# Mutating a nanobody against an Acidobacteriaceae DUF4440 domain-containing protein

Target, the DUF4440 domain-containing protein (possibly a single domain of it): MHVKKHSLKEQVEALEEQWRVAQLAGDTGTMGKMLSDDYVGISMTGEVDTKAQQLRRVTDRRMVLTKIELSDMKVKLVGAVAIVTSQAQVEGTNDGISVQGTYRYTRIYRHLPTGQWRITSFEATREHHHRHDGQTADSQVPPVAPGEPQPATESK

Starting nanobody, numbered sequentially along the chain: QVQLVESGGGLVQAGGSLRLSCAASGLTLSEGSSGWFRQAPGKEREFVAAIFPFDLTAYADSVKGRFTISRDNSKNTQYLQMNSLKPEDTAVYYCAARRSRSGGLYGTFSYWGQGTQVTVSS

In silico complex, binder last:
């Protein structure tokens, strides 16, 4: 007998995707449900934000992200906490400052006794990636996939 | 192998309602992400709503409070209930989906339906 089970890691991966899409869409209703009331995070421009301050940036259009592509996502469960790390390719502005670049994300989720999860913290570190490009890498032309429409640079 | 088939579009008066359906085959909607996008003439395609594993959802600001995305896992079908429709909602609506996160990337939808027209008259 095989019983299908949803792992805690799968739940958190789905939540990270929900957050990504909500943030791109400016969906402060969804973001507000996902954030813990005691949330404290660090913005991409270095400001310490509470939940209310994070949400206000979005409602006031002070934070407008037009691209978030995640890769290398890993979830580590530590007691009632999930630590999610990923690499993010980001475009947009925060308080009028471009945040375009490659970042290493850390987002902290807490698993509540109810079975729900809440985001308790976030930080993004800008990756300073100095590759030696003289090594044998073929030119990687950024291709548009043939025949598949590309969404606009706004929300996905 | 993967097929997304939309239905439920049509002509409706402003203030009215429509429900769009998207039946999927060749993938299991509940194991990945799926949603709706729309494109009006002369405009870029825009995000409308998405549903994720565990019934998590997200909405474009322009439709929240009026549109509801849902999924019936037994029918492998997702729905978009559109209430309080406005002429600005006139567009071709596309169902989109991706498989589970197997493959390591989180971003674009890989599968698209052919679209269904929604026209909201004043």
């Amino acid at each position: 007998m095989h019983v299908k089970k949803h792992s805690l890691k799968e739940q958190v991966e789905a939540l990270e995707e929900q957050w990504r899409v909500a943030q791109l869409a400016g969906d402060t209703g969804t973001m507000g449900k996902m954030l813990s009331d005691d949330y404290v995070g660090i913005s991409m421009t270095g400001e310490v934000d509470t939940k209310a301050q994070q949400l206000r940036r979005v409602t006031d259009r002070r934070m407008v992200l037009t691209k978030i592509e995640l890769s290398d996502m890993k979830v580590k469960l530590v007691g009632a906490v999930a630590i999610v790390t990923s690499q993010a390719q980001v475009e947009g502005t925060n308080d009028g400052i471009s945040v375009q670049g490659t970042y290493r994300y850390t987002r902290i989720y807490r698993h509540l006794p109810t079975g729900q999860w809440r985001i308790t913290s976030f930080e993004a570190t800008r990756e300073h990636h100095h590759r030696h490009d003289g090594q044998t890498a073929d030119s990687q032309v950024p291709p548009v996939a043939p025949g598949e429409p590309q969404p606009a640079t706004e929300s996905k | 192998q993967v097929q997304l088939v939309e239905s439920g579009g049509g002509l409706v008066q402003a203030g009215g309602s429509l429900r769009l359906s998207c039946a999927a085959s060749g993938l299991t909607l509940s194991e990945g992400s799926s949603g709706w996008f729309r494109q009006a003439p002369g405009k870029e395609r825009e995000f409308v709503a998405a549903i994720f594993p565990f019934d998590l959802t997200a909405y474009a600001d322009s439709v929240k409070g009026r549109f509801t995305i849902s999924r019936d896992n037994s029918k492998n079908t997702q729905y978009l209930q559109m209430n309080s429709l406005k002429p600005e909602d006139t567009a071709v609506y596309y169902c989109a989906a991706r498989r589970s996160r197997s493959g390591g990337l989180y971003g674009t939808f890989s599968y698209w339906g052919q679209g269904t027209q929604v026209t909201v008259s004043s």

Every structure and effect described here is computed, and none comes from a binding measurement.

## A50F/F52W/L56Q

With A50F/F52W/L56Q, interaction with the target is predicted to be strongly disfavoured. All three positions are in CDR2. Originally, A50 only grazes target V21, F52 packs against target E17, Q18 and V21, and L56 against target A14, L15 and Q18. The candidate cannot be placed reliably. Extra bulk or the polar glutamine could spoil the fit against this helix, but their effects cannot be separated.

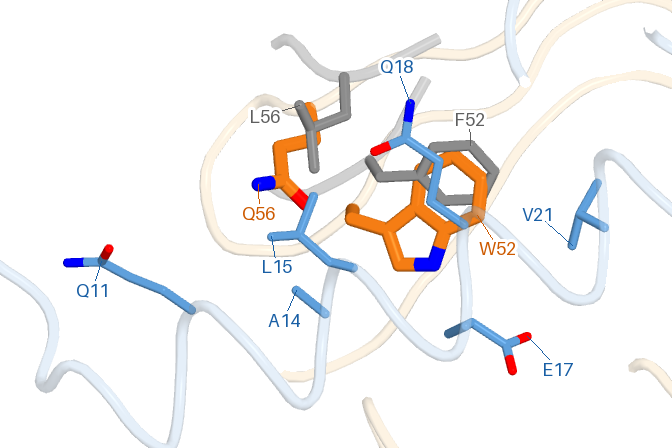
F52W and L56Q beside target A14, L15, E17, Q18 and V21, with old side chains gray, new ones orange and target residues blue. Each close-up shows one of several predicted models, with close polar atoms joined by dashes; some don't hold up in repeat predictions, and the text doesn't count them.

## T57V/Y106H/S110V

For T57V/Y106H/S110V, predicted affinity falls below that of the starting design. In CDR2, V57 keeps the backbone hydrogen bond to target Q18. In CDR3, H106 keeps the tyrosine's backbone bond to target L70 and its packing on L70 and M73, while position 110 has no lasting contact either way. The pose moves, but these contacts don't explain the loss.

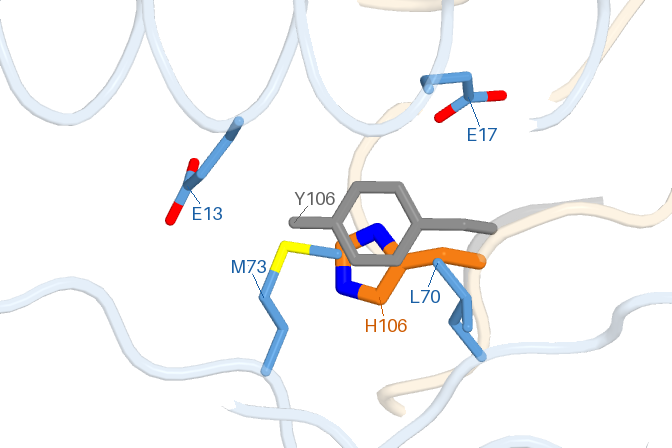
Y106H with target E13, E17, L70 and M73.

## F54Q/Y106I/T108D

F54Q/Y106I/T108D should come out far behind the starting design in predicted binding. It removes the CDR2 ring lying on target H6, E10, Q11 and A14, and the CDR3 ring lying on target L70 and M73. It also puts a charge at binder position 108, which has no stable contact. No dependable pose emerges. Losing both aromatic surfaces is a plausible cause, though the aspartate may contribute.

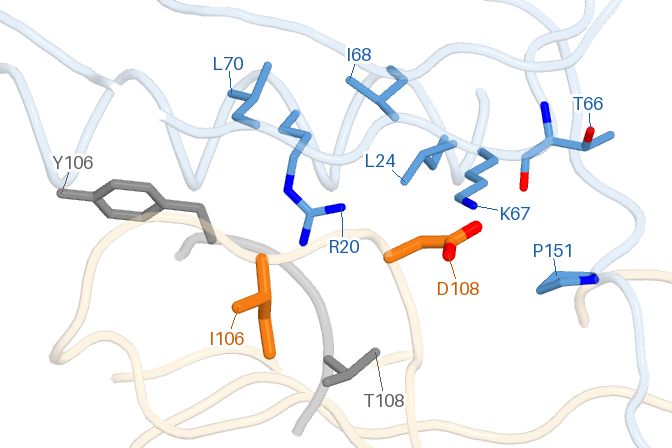
Y106I and T108D near target R20, K67, I68 and L70.

## S110P

When S110P is applied, binding is expected to strengthen. Neither serine nor proline at this CDR3 position touches the target consistently, but binder Y106 gains packing against target E17. Proline restricts the backbone, so it may hold the loop in a shape that presents Y106 better. S110P is carried forward.

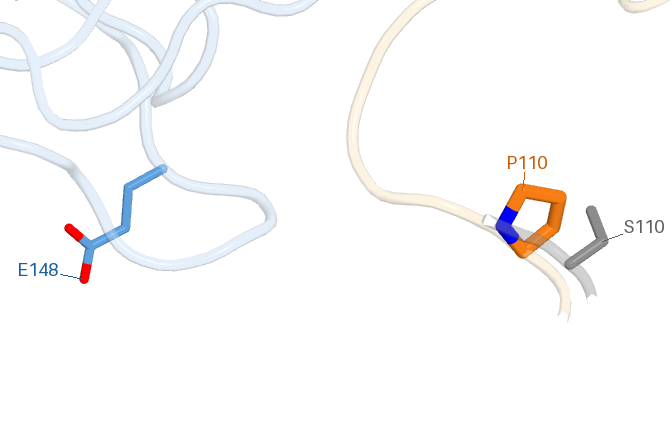
S110P with target E148.

## Y106N

In the predictions, Y106N appears to compromise binding severely. The tyrosine packs on target E17, L70 and M73, and its backbone pairs with that of L70, a strand residue. Asparagine loses all of this and merely brushes target K67 and E69. It could in principle make the same backbone bond, which suggests that the ring helps seat the loop where that bond can form.

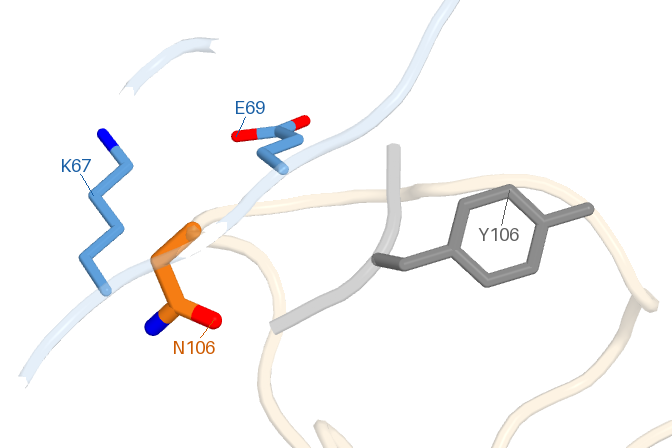
Y106N near target K67 and E69, with the old binder overlaid on the new pose.

## L56V/R98Y/G104L

Under L56V/R98Y/G104L, the modelled interaction is heavily disfavoured, and the pose becomes uncertain. Valine shortens the side chain resting on target A14, L15 and Q18. In CDR3, R98Y removes a salt bridge to target E17, though it also removes a positive charge close to target R20. G104L adds bulk where glycine skims target L70, S71 and D72. Any of the three could be responsible.

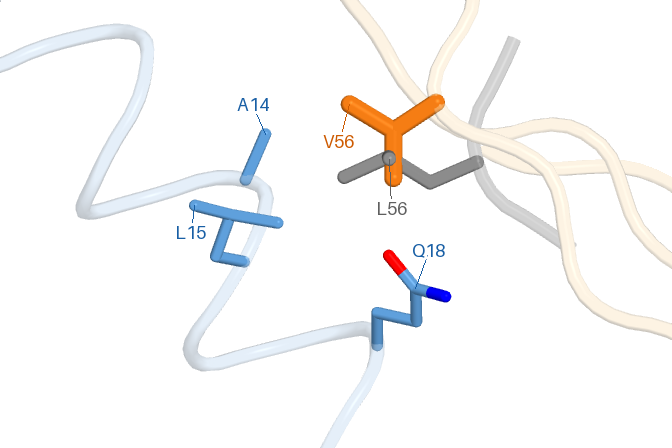
L56V facing target A14, L15 and Q18.

## S33R

With S33R, computed affinity drops far below that of the best design so far. Serine in CDR1 hardly reaches target E17, and arginine looks like a natural partner for a glutamate, yet it packs there without forming a salt bridge. The pose shifts: binder A58 gains packing on target V21, while binder G107 loses its backbone hydrogen bond to target R20. Arginine probably needs more room than this spot offers.

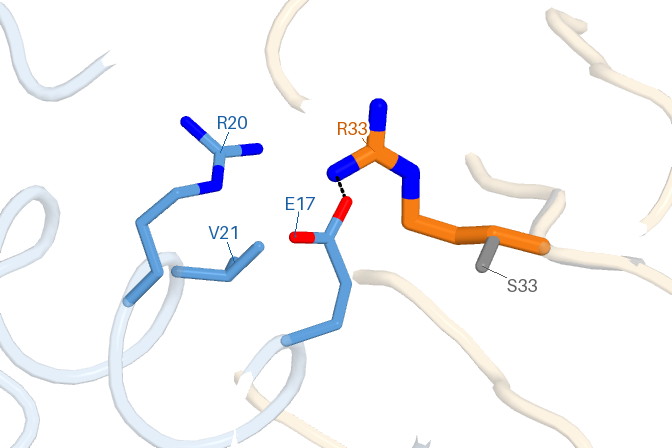
S33R near target E17, R20 and V21, with the old binder superimposed on the new pose.

## F52E/F54Y/T57A

F52E/F54Y/T57A is predicted to finish well behind the best design so far, with no trustworthy pose. F52E replaces the ring on target E17, Q18 and V21 with a carboxylate, which would likely be repelled by E17. F54Y adds a hydroxyl to the ring on target E10, Q11 and A14. T57A trims a residue that bonds to target Q18 through its backbone. F52E is my main suspect, but it is not isolated here.

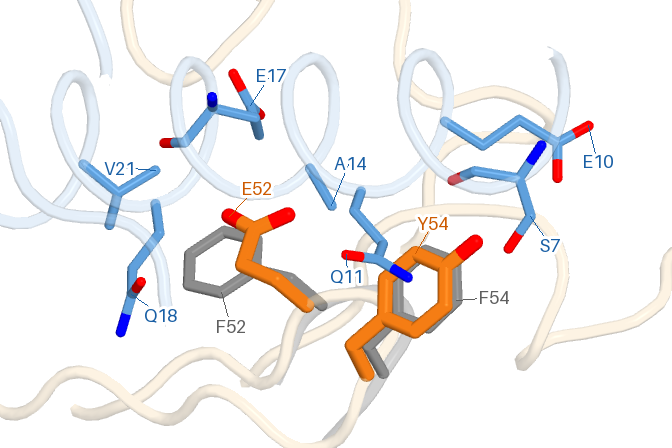
F52E and F54Y near target E10, Q11, A14, E17, Q18 and V21, with the variant overlaid on the earlier pose.

## A50I/T57V/Y106R

Once A50I/T57V/Y106R is introduced, predicted binding weakens sharply. Isoleucine enlarges the small residue beside target V21, valine replaces the threonine at target Q18, and arginine replaces the ring on target E17, L70 and M73. The resulting pose is too uncertain to read contacts from. A flexible, charged side chain seems a poor substitute for that ring, although crowding at position 50 could also matter.

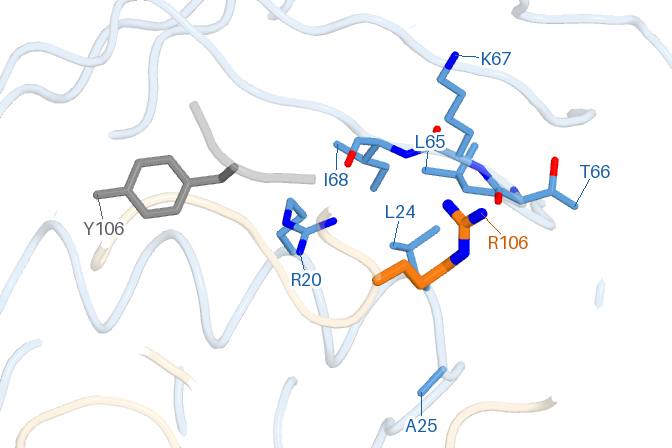
Y106R near target R20, L24, K67 and I68, with the variant placed on the earlier pose.

## T108P

T108P appears to boost binding in the model. Threonine makes only glancing contact with target E69, whereas proline packs against this strand residue. The proline ring offers a compact nonpolar surface, and it may also stiffen CDR3 just after binder Y106 and G107. The best design so far now carries T108P/S110P.

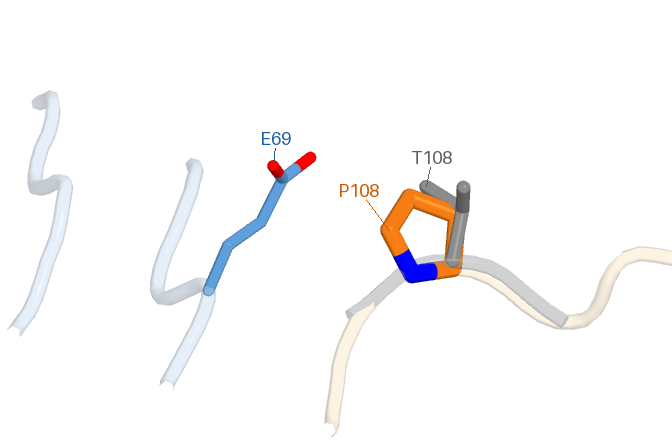
T108P beside target E69.

## P108S

With P108S, the interaction is predicted to be less favourable. Serine reduces the packing on target E69 to a light touch. Elsewhere, binder R101 packs on target E13, and binder R98 no longer sits near the like charge of target R20. Neither change makes up the difference, which supports the idea that proline's packing or rigidity is useful.

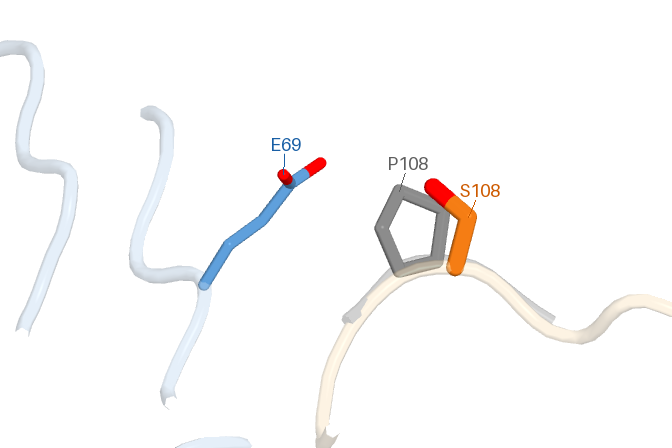
P108S beside target E69.

## S33V

For S33V, expected affinity is greatly diminished against the best design so far. Valine packs on target E17, which serine scarcely touches, and binder R101 gains packing on target E13. The added contacts don't account for the loss. Since arginine also fares badly here, position 33 may need to be small and polar, leaving E17 room for its other partners.

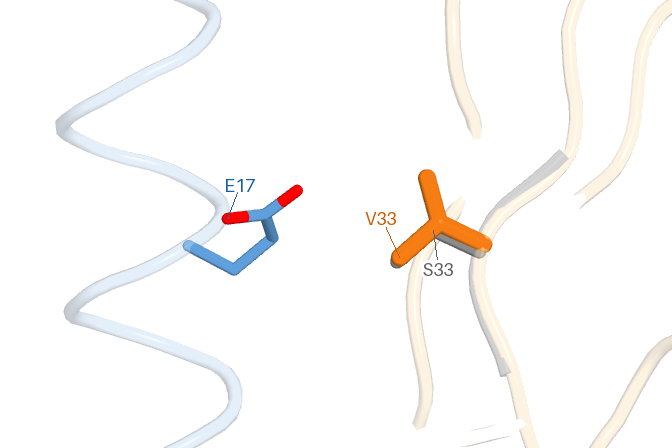
S33V beside target E17.

## P108N

P108N should trail the best design so far by a wide margin in predicted binding. Asparagine only grazes target E69, where proline packs, and the pose moves. As with serine, a polar residue with a freer backbone seems unable to hold this part of CDR3 against the strand.

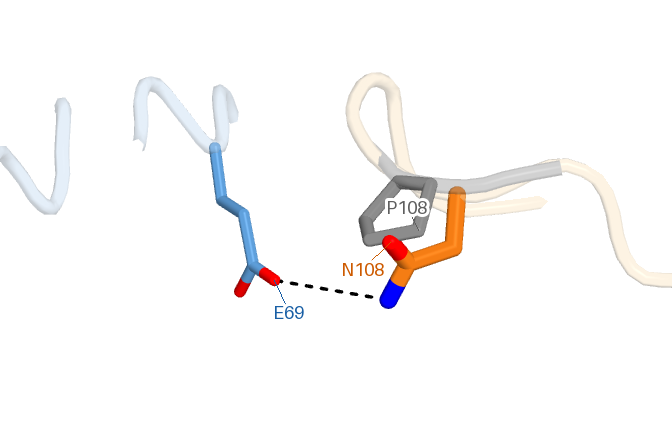
P108N beside target E69.

## Y59F

When Y59F is applied, modelled binding stays about the same. This CDR2 residue hydrogen-bonds to target D27 through its backbone, and phenylalanine preserves that bond, so the hydroxyl looks dispensable. Binder D61 is no longer close to the like charge of D27, with no evident benefit. Y59 stays.

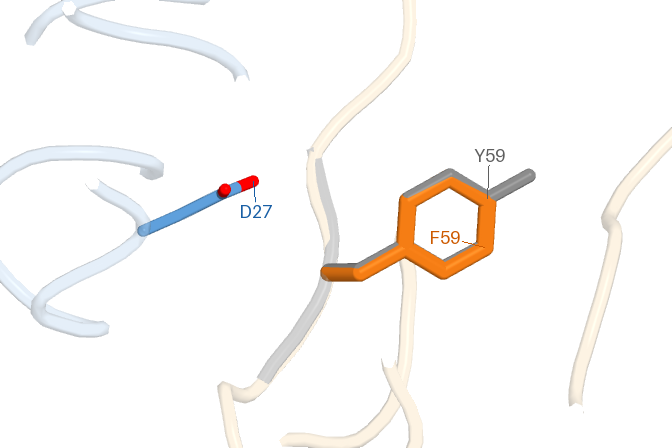
Y59F near target D27, with the old binder overlaid on the new pose.

## F54L

On the computed evidence, F54L badly compromises binding. Phenylalanine covers target E10, Q11 and A14, and with leucine the complex has no convincing pose. Because this is a single mutation, it suggests that hydrophobicity alone is insufficient at position 54. The broad, flat ring probably suits the helix surface around the small A14.

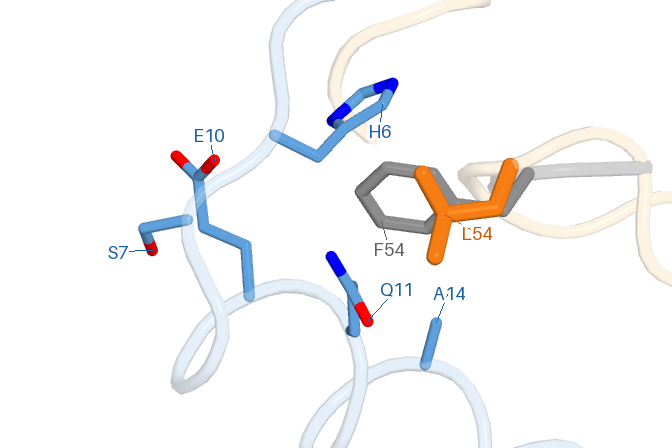
F54L with target H6, S7, E10, Q11 and A14.

## L105T/Y106F/P108S

Under L105T/Y106F/P108S, the predicted interaction is disfavoured. Leucine at 105 packs on target S71, while threonine only brushes L70 and S71. F106 keeps the backbone bond to target L70 and packs on E13, E17 and M73, but stops packing on L70. S108 gives up packing on target E69, barely reaching it and R20, and binder R101 gains packing on E13. P108S is unfavourable alone, so the other two mutations need not be at fault.

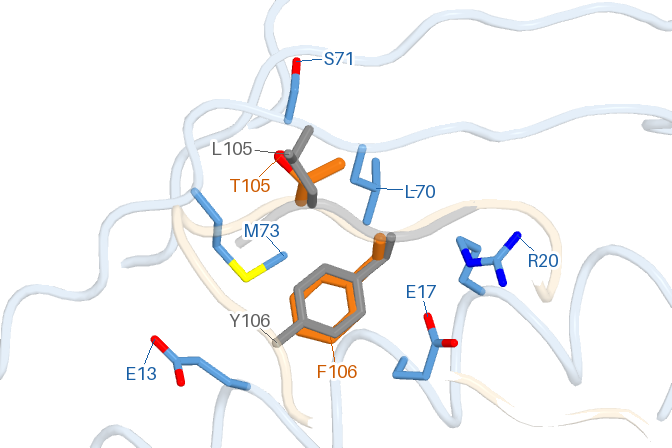
Y106F and L105T with target E13, E17, R20, L70, S71 and M73.

## P53R/D55N/L105T

With P53R/D55N/L105T, predicted affinity improves over the best design so far. In CDR2, proline at 53 packs on target A14, whereas arginine packs on target E10 and forms a salt bridge with it. Position 55 has no persistent contact before or after, though D55N removes a negative charge from a loop facing a glutamate-rich helix. T105 again loosens the contact with target S71. The salt bridge is the likeliest source of the gain, but the mutations arrive together, and all three are carried forward.

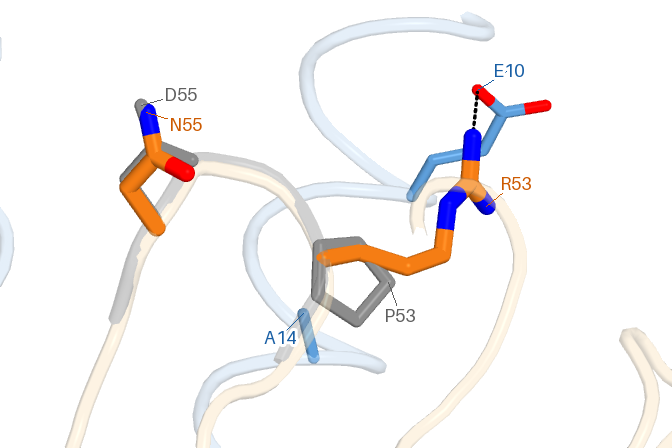
P53R and D55N near target E10 and A14.

## R53H/T57N/P108R

R53H/T57N/P108R is expected to bind far more weakly than the best design so far. Histidine loses the salt bridge to target E10 and just skims A14, while N57 retains the backbone bond to target Q18. R108 packs on target E69 and forms a salt bridge with it, but loses proline's packing on target G147 and E148. Binder S33 gains a hydrogen bond to target E17, and binder K64 packs on target D27. These gains apparently cannot offset the losses, though no single mutation can be blamed.

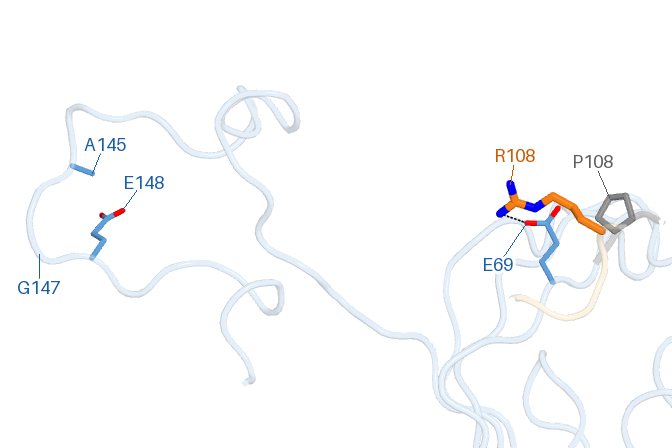
P108R with target E69, A145, G147 and E148.

## What the predictions favour against this target

The best design overall carries P53R/D55N/L105T/T108P/S110P. It is predicted to bind far better than the starting nanobody, and its modelled interface is confident.

Final sequence: QVQLVESGGGLVQAGGSLRLSCAASGLTLSEGSSGWFRQAPGKEREFVAAIFRFNLTAYADSVKGRFTISRDNSKNTQYLQMNSLKPEDTAVYYCAARRSRSGGTYGPFPYWGQGTQVTVSS

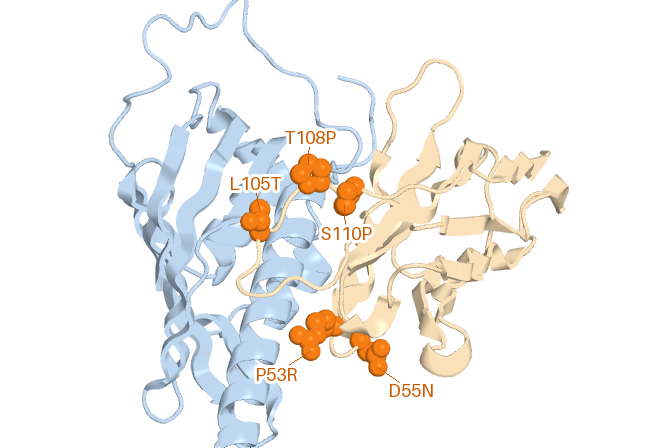
The whole final complex, with the target pale blue, the binder pale orange and the side chains that differ from the start as orange spheres.

Along the target helix from E10 to A25, the predictions favour aromatic and hydrophobic packing by binder F52, F54, L56 and A58, with framework F47 alongside. The evidence is clearest for F54, where even leucine is a large setback. Arginines at binder positions 53 and 98 pair with target E10 and E17, and framework K64 pairs with target D27. Binder T57 and Y59 hydrogen-bond through their backbones, and 59 tolerates phenylalanine.

At the target strand, the favoured arrangement is a ring at binder position 106. Tyrosine packs on target E17, R20, L70 and M73 while pairing its backbone with L70, and binder G107 bonds to R20. Prolines at 108 and 110 each improve the prediction, possibly by stiffening CDR3. The final model also lays target G147 to Q150 against binder F37, R45, F47, P108, F109 and W112, although no mutation isolates that patch's contribution.

The predictions argue against enlarging binder S33, giving up the rings at 54 or 106, and replacing P108 with a polar residue. A new contact is not sufficient in itself, since several candidates add packing or a salt bridge and are still predicted to bind worse.